Target, indole-3-glycerol phosphate synthase from Reichenbachiella: MNVLDKIVQTKKEEAAYQKSVISIDDLIKSSYFDRACHSTVANLESASPYGIISEFKRKSPSKGIINDKVDVAEVAKGYCQAGASAISILTDQDYFGGSIEDLQRARKHMTCPVLRKDFIIDEYQIYKTKAIGADLMLLIAAILTKEDIVKFTDLAHKLGLEVLLEIHNEEEFNEGYYDAVDILGVNNRDLKRFKTTIQNSIDLAKILPQDQLKISESGISSTKEMDILAAEGYKGFLIGEQFMKHVDPANELKKFMTTQWAQR

Starting design, an 84-residue minibinder: DDDDDDDDDDARLRRLLLRVSRAEGVAISEEDIKSFLRLIKRNPGLDPEEGARQLIERKRRAAEEMASFSQEEREELDALLSSE

Co-folded model of the target and the binder:
Amino acid sequence: MNVLDKIVQTKKEEAAYQKSVISIDDLIKSSYFDRACHSTVANLESASPYGIISEFKRKSPSKGIINDKVDVAEVAKGYCQAGASAISILTDQDYFGGSIEDLQRARKHMTCPVLRKDFIIDEYQIYKTKAIGADLMLLIAAILTKEDIVKFTDLAHKLGLEVLLEIHNEEEFNEGYYDAVDILGVNNRDLKRFKTTIQNSIDLAKILPQDQLKISESGISSTKEMDILAAEGYKGFLIGEQFMKHVDPANELKKFMTTQWAQR
Amino acid sequence: DDDDDDDDDDARLRRLLLRVSRAEGVAISEEDIKSFLRLIKRNPGLDPEEGARQLIERKRRAAEEMASFSQEEREELDALLSSE
């Protein structure tokens, strides 16, 4: 079994356990379930010249601890105040050290849209995503069939969530793209170790639907790179470790946004 | 020595889960504790010690899986879910 299959299996067991703790009926009855979601699409479309989705991340499998000294609610609030279009919160505990509580705490203290970053592989997790106060959920083409992507997107929309579909390459786009997804994310990280950091996004922009809202993820270190990608049609950028590695991540985003805008 | 902190089943269940966690050498989080409390409340026929063992075993298997990943596998996992 490859690493992707192992992770999918572990997440299936996690989802089954979570369902035994709180049923779908209980999630639907929860106080957050009926709230109106905030739109990441609207924020990205109104951002000038483009938007930033800022990710809170304590650790990762390959890097270990990035920053475990800061409070998620304070960082999320600070990211939002600095002008982020959305706040990305990892809810995977076993691999990334995130949690459902992190997302709930981040949601509670600010009004920016919240993206749930996790391995969504079961419908239960979609109901959970709505119930905990997220606004946008991630689907990963690398681990899902087209059938699942369609089914999960349609369910998310029935619940008022927006969907970010993440692809790494043309094959994943060709096999998994569903034109009802709200945002298409091109991740530069996995296949870029032997190429320029943003080249994957540049190449894919030539084949991706022009009218699909799209963002680029990882590997973006300067406003020059963002300007190049914006010229290719990208409306936003998802950035995590670049800010989280500092003692005050929200202040780093604020500096980035101020410097970026002042130079324009 | 008796005070308000000795007042409910939640405190006893929390101590039970922490005892099993220590006995098995498996780290748990506040989110794990909250889910355990809900599991027991929703399943009155479930022996709380059996419920604690079930949670701890799931956590053990996930930790063992993570420890088994090579650096290349860890980098692949990073690329799936997270951004620089």
């Amino acid at each position: 079994m490859n690493v992707l299959d192992k992770i999918v299996q572990t997440k299936k067991e996690e989802a089954a356990y979570q369902k035994s703790v709180i049923s779908i009926d209980d999630l639907i009855k929860s106080s957050y379930f009926d709230r109106a979601c905030h739109s990441t699409v609207a924020n990205l479309e109104s951002a000038s010249p483009y938007g930033i989705i800022s990710e809170f991340k304590r650790k990762s499998p390959s890097k270990g601890i990035i920053n475990d000294k800061v409070d998620v609610a304070e960082v999320a609030k600070g990211y939002c105040q600095a002008g982020a279009s959305a706040i990305s919160i990892l809810t995977d505990q076993d691999y990334f050290g995130g949690s459902i509580e992190d997302l709930q705490r981040a949601r509670k203290h600010m009004t920016c849209p919240v993206l749930r970053k996790d391995f969504i592989i079961d419908e239960y997790q979609i109901y959970k995503t709505k119930a905990i106060g997220a606004d946008l959920m991630l689907l990963i083409a690398a681990i899902l069939t087209k059938e699942d992507i369609v089914k999960f997107t349609d369910l998310a929309h029935k619940l008022g969530l927006e969907v970010l579909l993440e692809i790494h390459n043309e094959e994943e786009f060709n096999e998994g793209y569903y034109d009802a997804v709200d945002i298409l994310g091109v991740n530069n990280r996995d296949l870029k170790r032997f190429k320029t950091t943003i080249q994957n996004s540049i190449d894919l922009a030539k084949i991706l639907p022009q009218d699909q809202l799209k963002i680029s993820e990882s590997g973006i270190s300067s406003t020059k790179e963002m300007d190049i990608l914006a010229a290719e049609g990208y409306k936003g950028f998802l950035i995590g470790e670049q800010f989280m590695k500092h003692v005050d991540p929200a202040n780093e985003l604020k500096k980035f946004m101020t410097t970026q805008w002042a130079q324009r | 020595d008796d005070d308000d902190d000795d007042d409910d089943d939640d405190a006893r269940l929390r101590r039970l889960l922490l005892r099993v966690s220590r006995a098995e050498g498996v780290a748990i989080s506040e989110e794990d504790i909250k889910s355990f409390l809900r599991l027991i409340k929703r399943n009155p026929g479930l022996d709380p010690e059996e419920g604690a063992r079930q949670l701890i075993e799931r956590k053990r298997r996930a930790a063992e899986e993570m420890a088994s990943f090579s650096q290349e596998e860890r980098e692949e996992l990073d690329a799936l879910l997270s951004s620089e």

The site has two connected parts. Binder helices 2 and 3 lie across a surface that includes target Tyr17, Val21 and the loop from Gln93 to Tyr95, with acidic residues around it. Binder helix 4 and the tail run past target Val3, Pro61 and Ser62 into a pocket lined by Lys57, Phe96, Lys117, Phe119 and Arg189.

All structures and binding outcomes here are computed predictions, not measurements. Each candidate adds a substitution to the running best, initially the starting design.

## Candidate 1: S29T

Carrying S29T, the binder forms a predicted interaction with the target that matches that of the running best. Binder Ser29, in the loop before helix 2, hydrogen-bonds to target Gln93. Threonine keeps the hydroxyl and the bond, and its extra methyl group appears to add nothing. Ser29 stays.

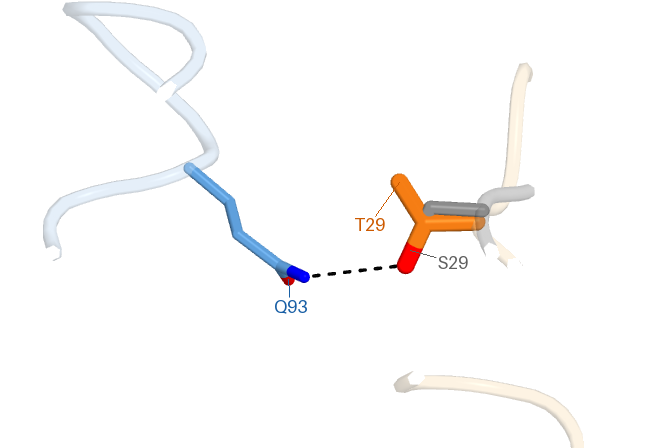
S29T beside target Gln93, with the old side chain in gray, the new one in orange and the target in blue. Throughout, dashed lines are the polar contacts of just the one model drawn; the description keeps to bonds found in a majority of the models.

## Candidate 2: E73W

E73W is predicted to render the binder less potent at binding the target than the running best. Binder Glu73, in helix 4, rests against target Val3, and tryptophan touches both Val3 and Asn2. Elsewhere, binder Glu65 gains a salt bridge to target Lys6, but binder Leu55, Lys59 and Phe69 lose their respective contacts with target Tyr17, Asp94 and Val3. The bulky ring may shift how the binder sits, costing more than it gains locally. It is not kept.

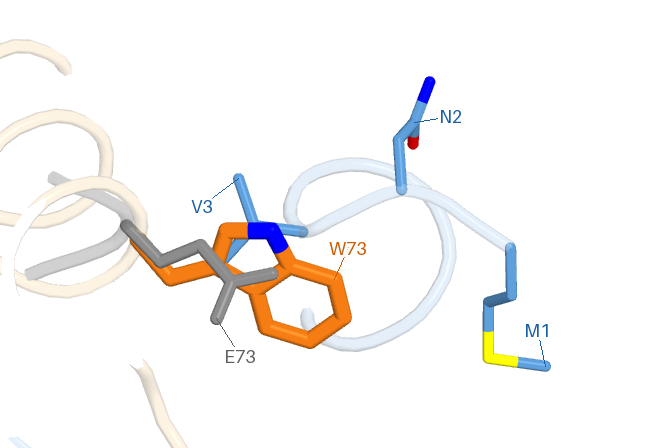
E73W with target Met1, Asn2 and Val3.

## Candidate 3: E30N

In the E30N variant, modelled recognition of the target is about equal to that of the running best. Neither glutamate nor asparagine holds a lasting contact from this helix 2 position. The salt bridge from binder Lys34 to target Glu101 disappears, which suggests that it contributes little. Binder Glu30 is retained.

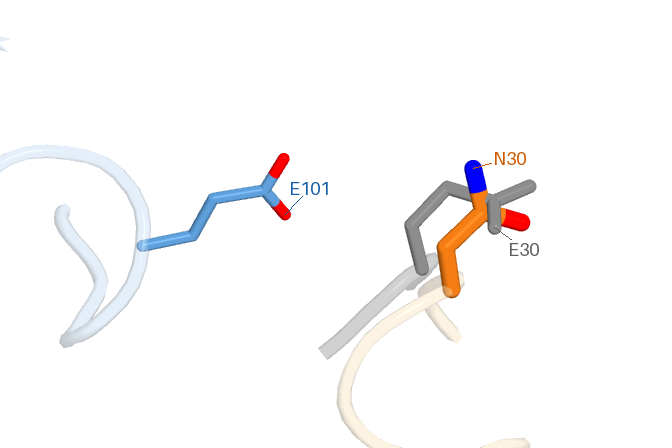
E30N with target Glu101.

## Candidate 4: R58M

The R58M variant is expected to bind more strongly than the running best. Binder Arg58, in helix 3, lies against target Glu14 and Tyr17, whereas methionine touches only Tyr17. In helix 2, binder Arg38 gains a hydrogen bond to the backbone of target Val21 and a salt bridge to target Asp26, while binder Leu39 meets target Ser20.

A flexible, nonpolar side chain suits an aromatic ring, and may also let the neighbouring helix settle against the target. R58M is carried forward.

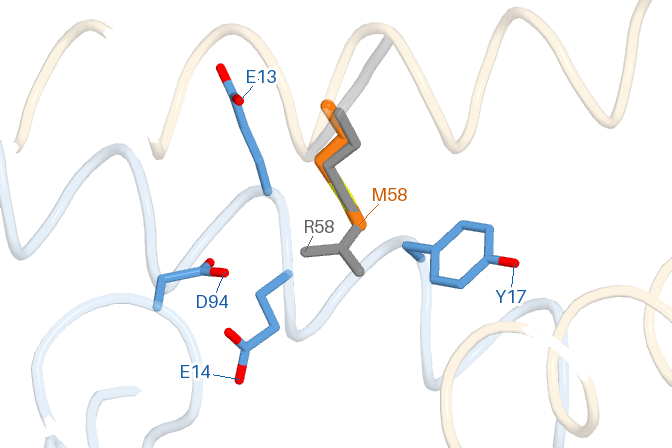
R58M among target Glu13, Glu14, Tyr17 and Asp94.

## Candidate 5: R74L

Relative to the running best, R74L leaves the computed association with the target essentially unaltered. Binder Arg74, in helix 4, contacts target Pro61 and Ser62 and hydrogen-bonds to the Pro61 backbone. Leucine preserves the packing without the bond, so that bond seems dispensable. Binder Phe69 also reaches target Lys6 and binder Glu84 pairs with target Lys63, while binder Ser83 loses its backbone bond to target Glu241. The substitution is set aside.

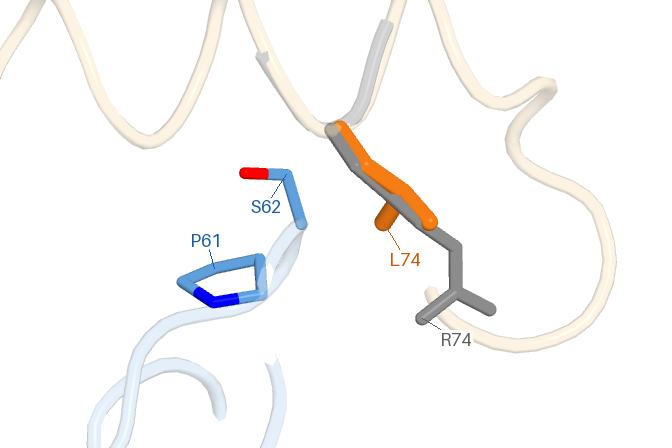
R74L beside target Pro61 and Ser62.

## Candidate 6: S35D

Carrying S35D, the binder forms a predicted interaction with the target that is stronger than that of the running best. Binder Ser35, in helix 2, hydrogen-bonds to target Tyr17. Aspartate bonds to target Gln18 instead and stays in touch with Val21. New contacts join binder Glu31 to target Ser99, binder Asn43 to the backbone of target Ser20, and binder Glu65 to target Tyr95. Binder Arg38 gives up its recently gained bonds to target Val21 and Asp26.

A carboxylate is a good acceptor for the glutamine amide, although the benefit could also come from the wider adjustment. The running best becomes R58M/S35D.

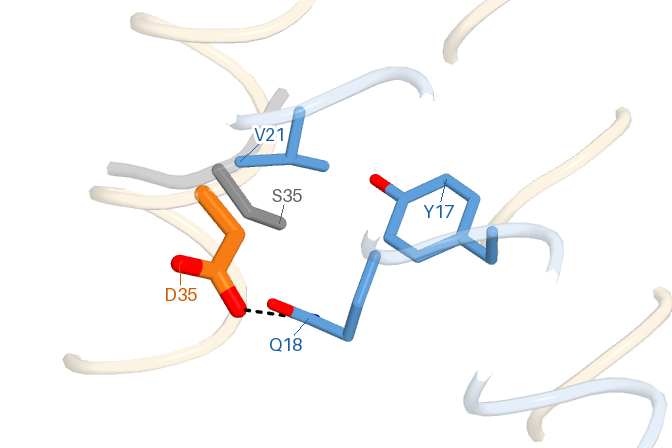
S35D with target Tyr17, Gln18 and Val21.

## Candidate 7: S83N

S83N is predicted to leave the binder about as potent at binding the target as the running best. Binder Ser83, in the tail, uses its backbone to hydrogen-bond to target Glu55, Lys57 and Glu241. Asparagine keeps these bonds and adds others to target Lys117, Glu217 and Ser218. It no longer touches target Ile239, and binder Gln71 loses its packing against target Ser62. The new bonds may only repay the cost of taking an amide out of water. Ser83 stays.

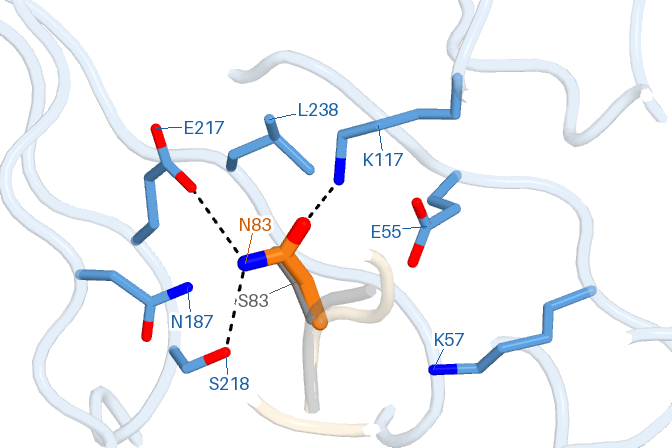
S83N among target Glu55, Lys57, Lys117, Asn187, Glu217, Ser218 and Leu238.

## Candidate 8: S29T

The S29T variant, now built on R58M/S35D, is expected to bind about as strongly as the running best. Either hydroxyl at this binder loop position again bonds to target Gln93. The changes in helices 2 and 3 seem to create no use for the added methyl group, and serine remains.

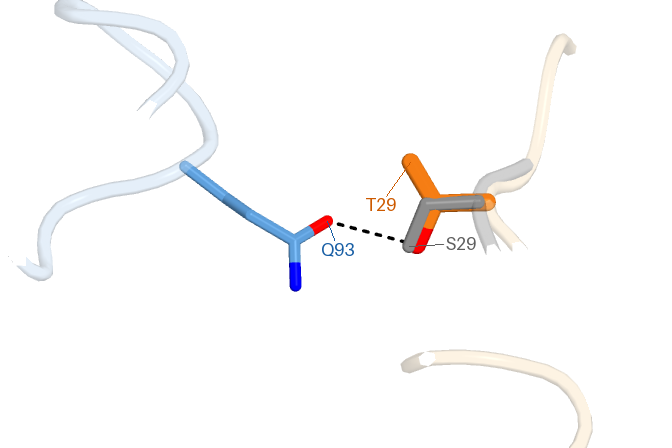
S29T next to target Gln93.

## Candidate 9: R42H

Relative to the running best, R42H makes no clear difference to the modelled association with the target. Binder Arg42, in helix 2, forms a salt bridge with target Asp26. The shorter, mostly neutral histidine hydrogen-bonds to the backbone of target Val21 instead, and binder Glu65 loses its packing against target Tyr95. One polar contact may stand in for the other. Arg42 is retained.

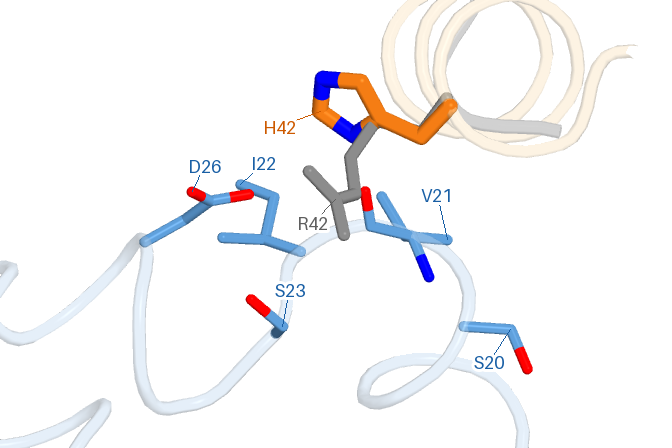
R42H with target Ser20, Val21, Ile22, Ser23 and Asp26.

## Candidate 10: E76L

Carrying E76L, the binder forms a computed interaction with the target on a par with that of the running best. Binder Glu76, in helix 4, lies against target Val3, Leu4 and Leu191. Leucine looks a natural fit for these nonpolar partners, but reaches only the same ones, so the carbon stem of glutamate may already do the job. Binder Leu77 and Ala79 lose touch with target Phe96 and Leu191, respectively. E76L is not kept.

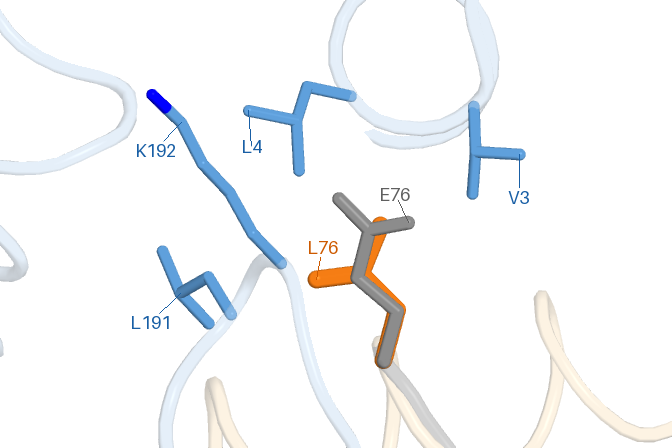
E76L among target Val3, Leu4, Leu191 and Lys192.

## Candidate 11: E65M

In the E65M variant, predicted recognition of the target is level with that of the running best. Binder Glu65, in helix 3, touches target Lys6 and Tyr95 and hydrogen-bonds to Thr10 and Tyr95. Methionine loses those bonds and rests against Lys6 and Thr10. Binder Phe69 picks up target Ile7, while binder Ala79 parts from target Leu191. Nonpolar contact plausibly offsets the lost bonds. Glu65 stays.

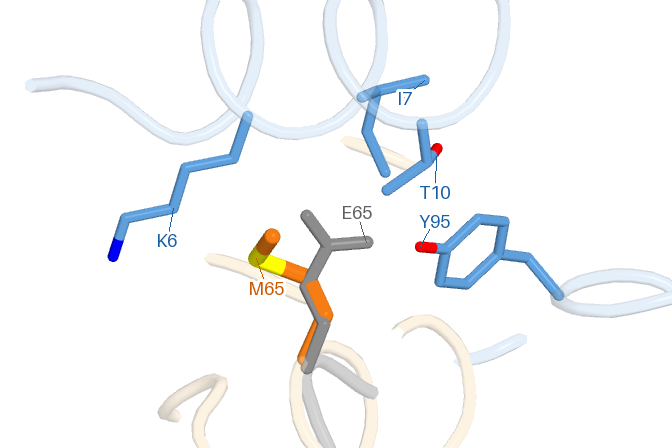
E65M with target Lys6, Ile7, Thr10 and Tyr95.

## Candidate 12: Q71E

The Q71E variant is predicted to bind about as strongly as the running best. Binder Gln71, in helix 4, touches target Ser62 and bonds to its backbone. Glutamate lacks the amide donor and holds no stable contact. Binder Glu84 gains a bond to the backbone of target Gly219, and binder Ala79 loses target Leu191. The glutamine contact appears to matter little, and the running best is unchanged.

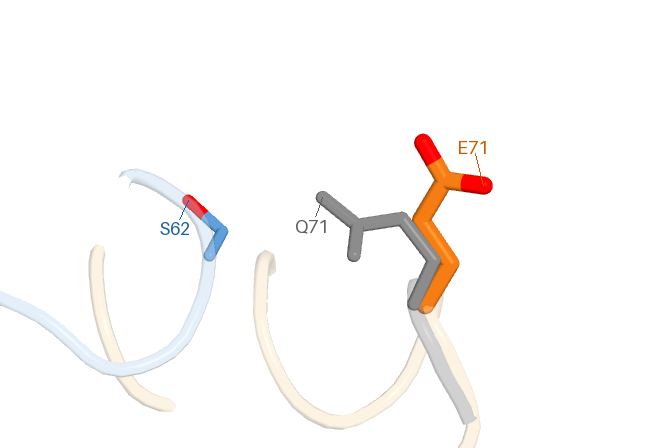
Q71E near target Ser62.

## Candidate 13: S29H

Relative to the running best, S29H does not appreciably alter the expected association with the target. Histidine in this binder loop leans on target Gln93 where serine made a hydrogen bond. Binder Lys59 now bonds to Gln93, perhaps compensating. In the tail, binder Glu84 bonds to the backbone of target Gly219 and binder Ser83 leaves target Ile239. Ser29 is retained.

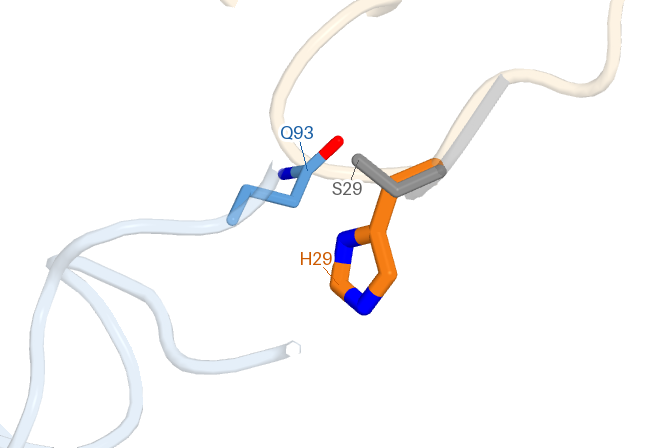
S29H beside target Gln93.

## Candidate 14: A79S

Carrying A79S, the binder forms a modelled interaction with the target that matches that of the running best. Binder Ala79, in helix 4, hydrogen-bonds through its backbone to target His168 and Asn187 and touches Arg189 and Leu191. Serine keeps all but the Leu191 contact, and its hydroxyl finds no target partner. The reliance on backbone bonds may explain this tolerance. Alanine stays.

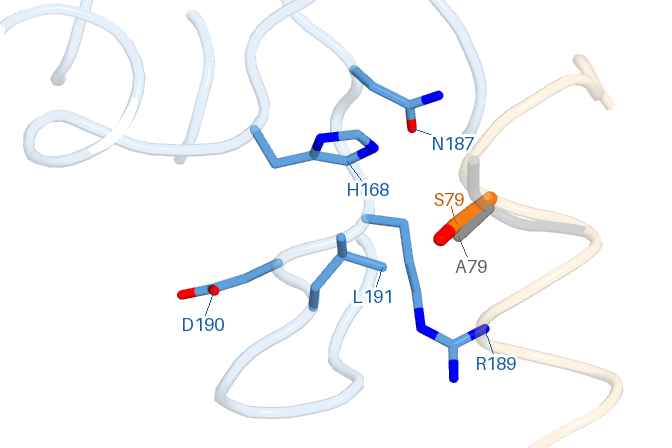
A79S among target His168, Asn187, Arg189, Asp190 and Leu191.

## Candidate 15: E72G

E72G is computed to leave the binder about as potent at binding the target as the running best. Binder Glu72, in helix 4, only grazes target Lys192, so there is probably little to lose. Glycine makes no lasting contact, and binder Ala79 slips away from target Leu191. Glycine tends to destabilize helices, though no penalty shows here. The substitution is not carried forward.

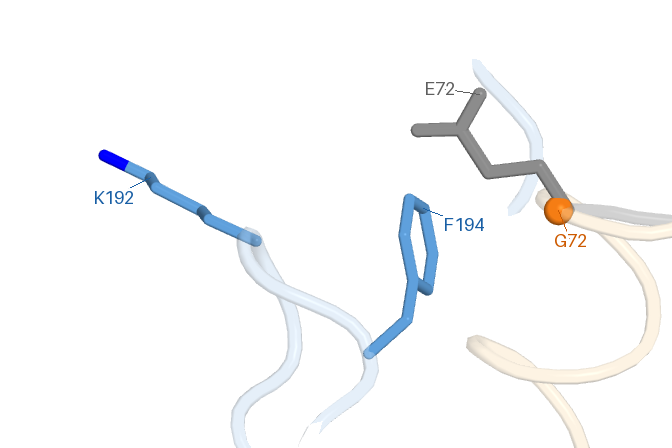
E72G with target Lys192 and Phe194.

## Candidate 16: A79L

In the A79L variant, predicted recognition of the target is about equal to that of the running best. Leucine keeps the contacts of binder Ala79 with target Asn187, Arg189 and Leu191, but loses the backbone bond to His168. Binder Phe69 gains target Ile7, while binder Glu65, Gln71 and Glu76 lose packing against target Tyr95, Ser62 and Leu191, respectively. The contacts do not explain why these losses cost so little. Ala79 remains.

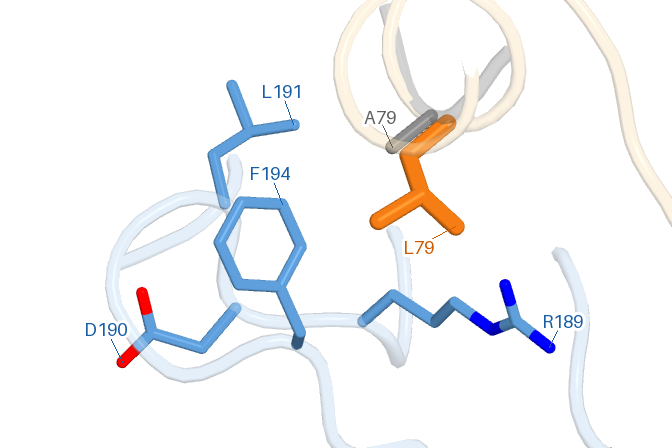
A79L with target Arg189, Asp190, Leu191 and Phe194.

## The resulting design

The overall best is R58M/S35D, which has a confidently modelled interface and is predicted to bind far better than the starting design.

Its sequence: DDDDDDDDDDARLRRLLLRVSRAEGVAISEEDIKDFLRLIKRNPGLDPEEGARQLIEMKRRAAEEMASFSQEEREELDALLSSE

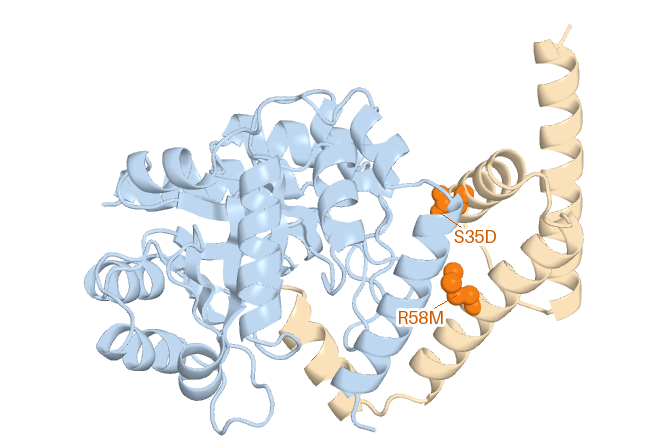
The whole complex, with the target in pale blue, the binder in pale orange and the R58M/S35D side chains as orange spheres.

## What this target wants

The predictions favor methionine over arginine at binder position 58, against target Tyr17. With that in place, they favor aspartate over serine at binder position 35, bonding to target Gln18.

Much of the modelled interface rests on helix 4 and the tail. Binder Leu77, Leu80 and Leu81 supply nonpolar bulk around target Phe119, and binder Asp78 engages target Ser60, Ser62 and Arg189. These residues are never varied, so their importance is inferred from contacts. Binder positions 79, 83 and 84 add hydrogen bonds through the backbone.

Binder positions 29, 30, 42, 65, 71, 72, 74, 76, 79 and 83 tolerate the substitutions tried without predicted gain, so extra hydrogen bonds or a more nonpolar side chain are not enough in themselves. The predictions favor avoiding tryptophan at binder position 73, where added local contact comes with losses in and beside helix 3.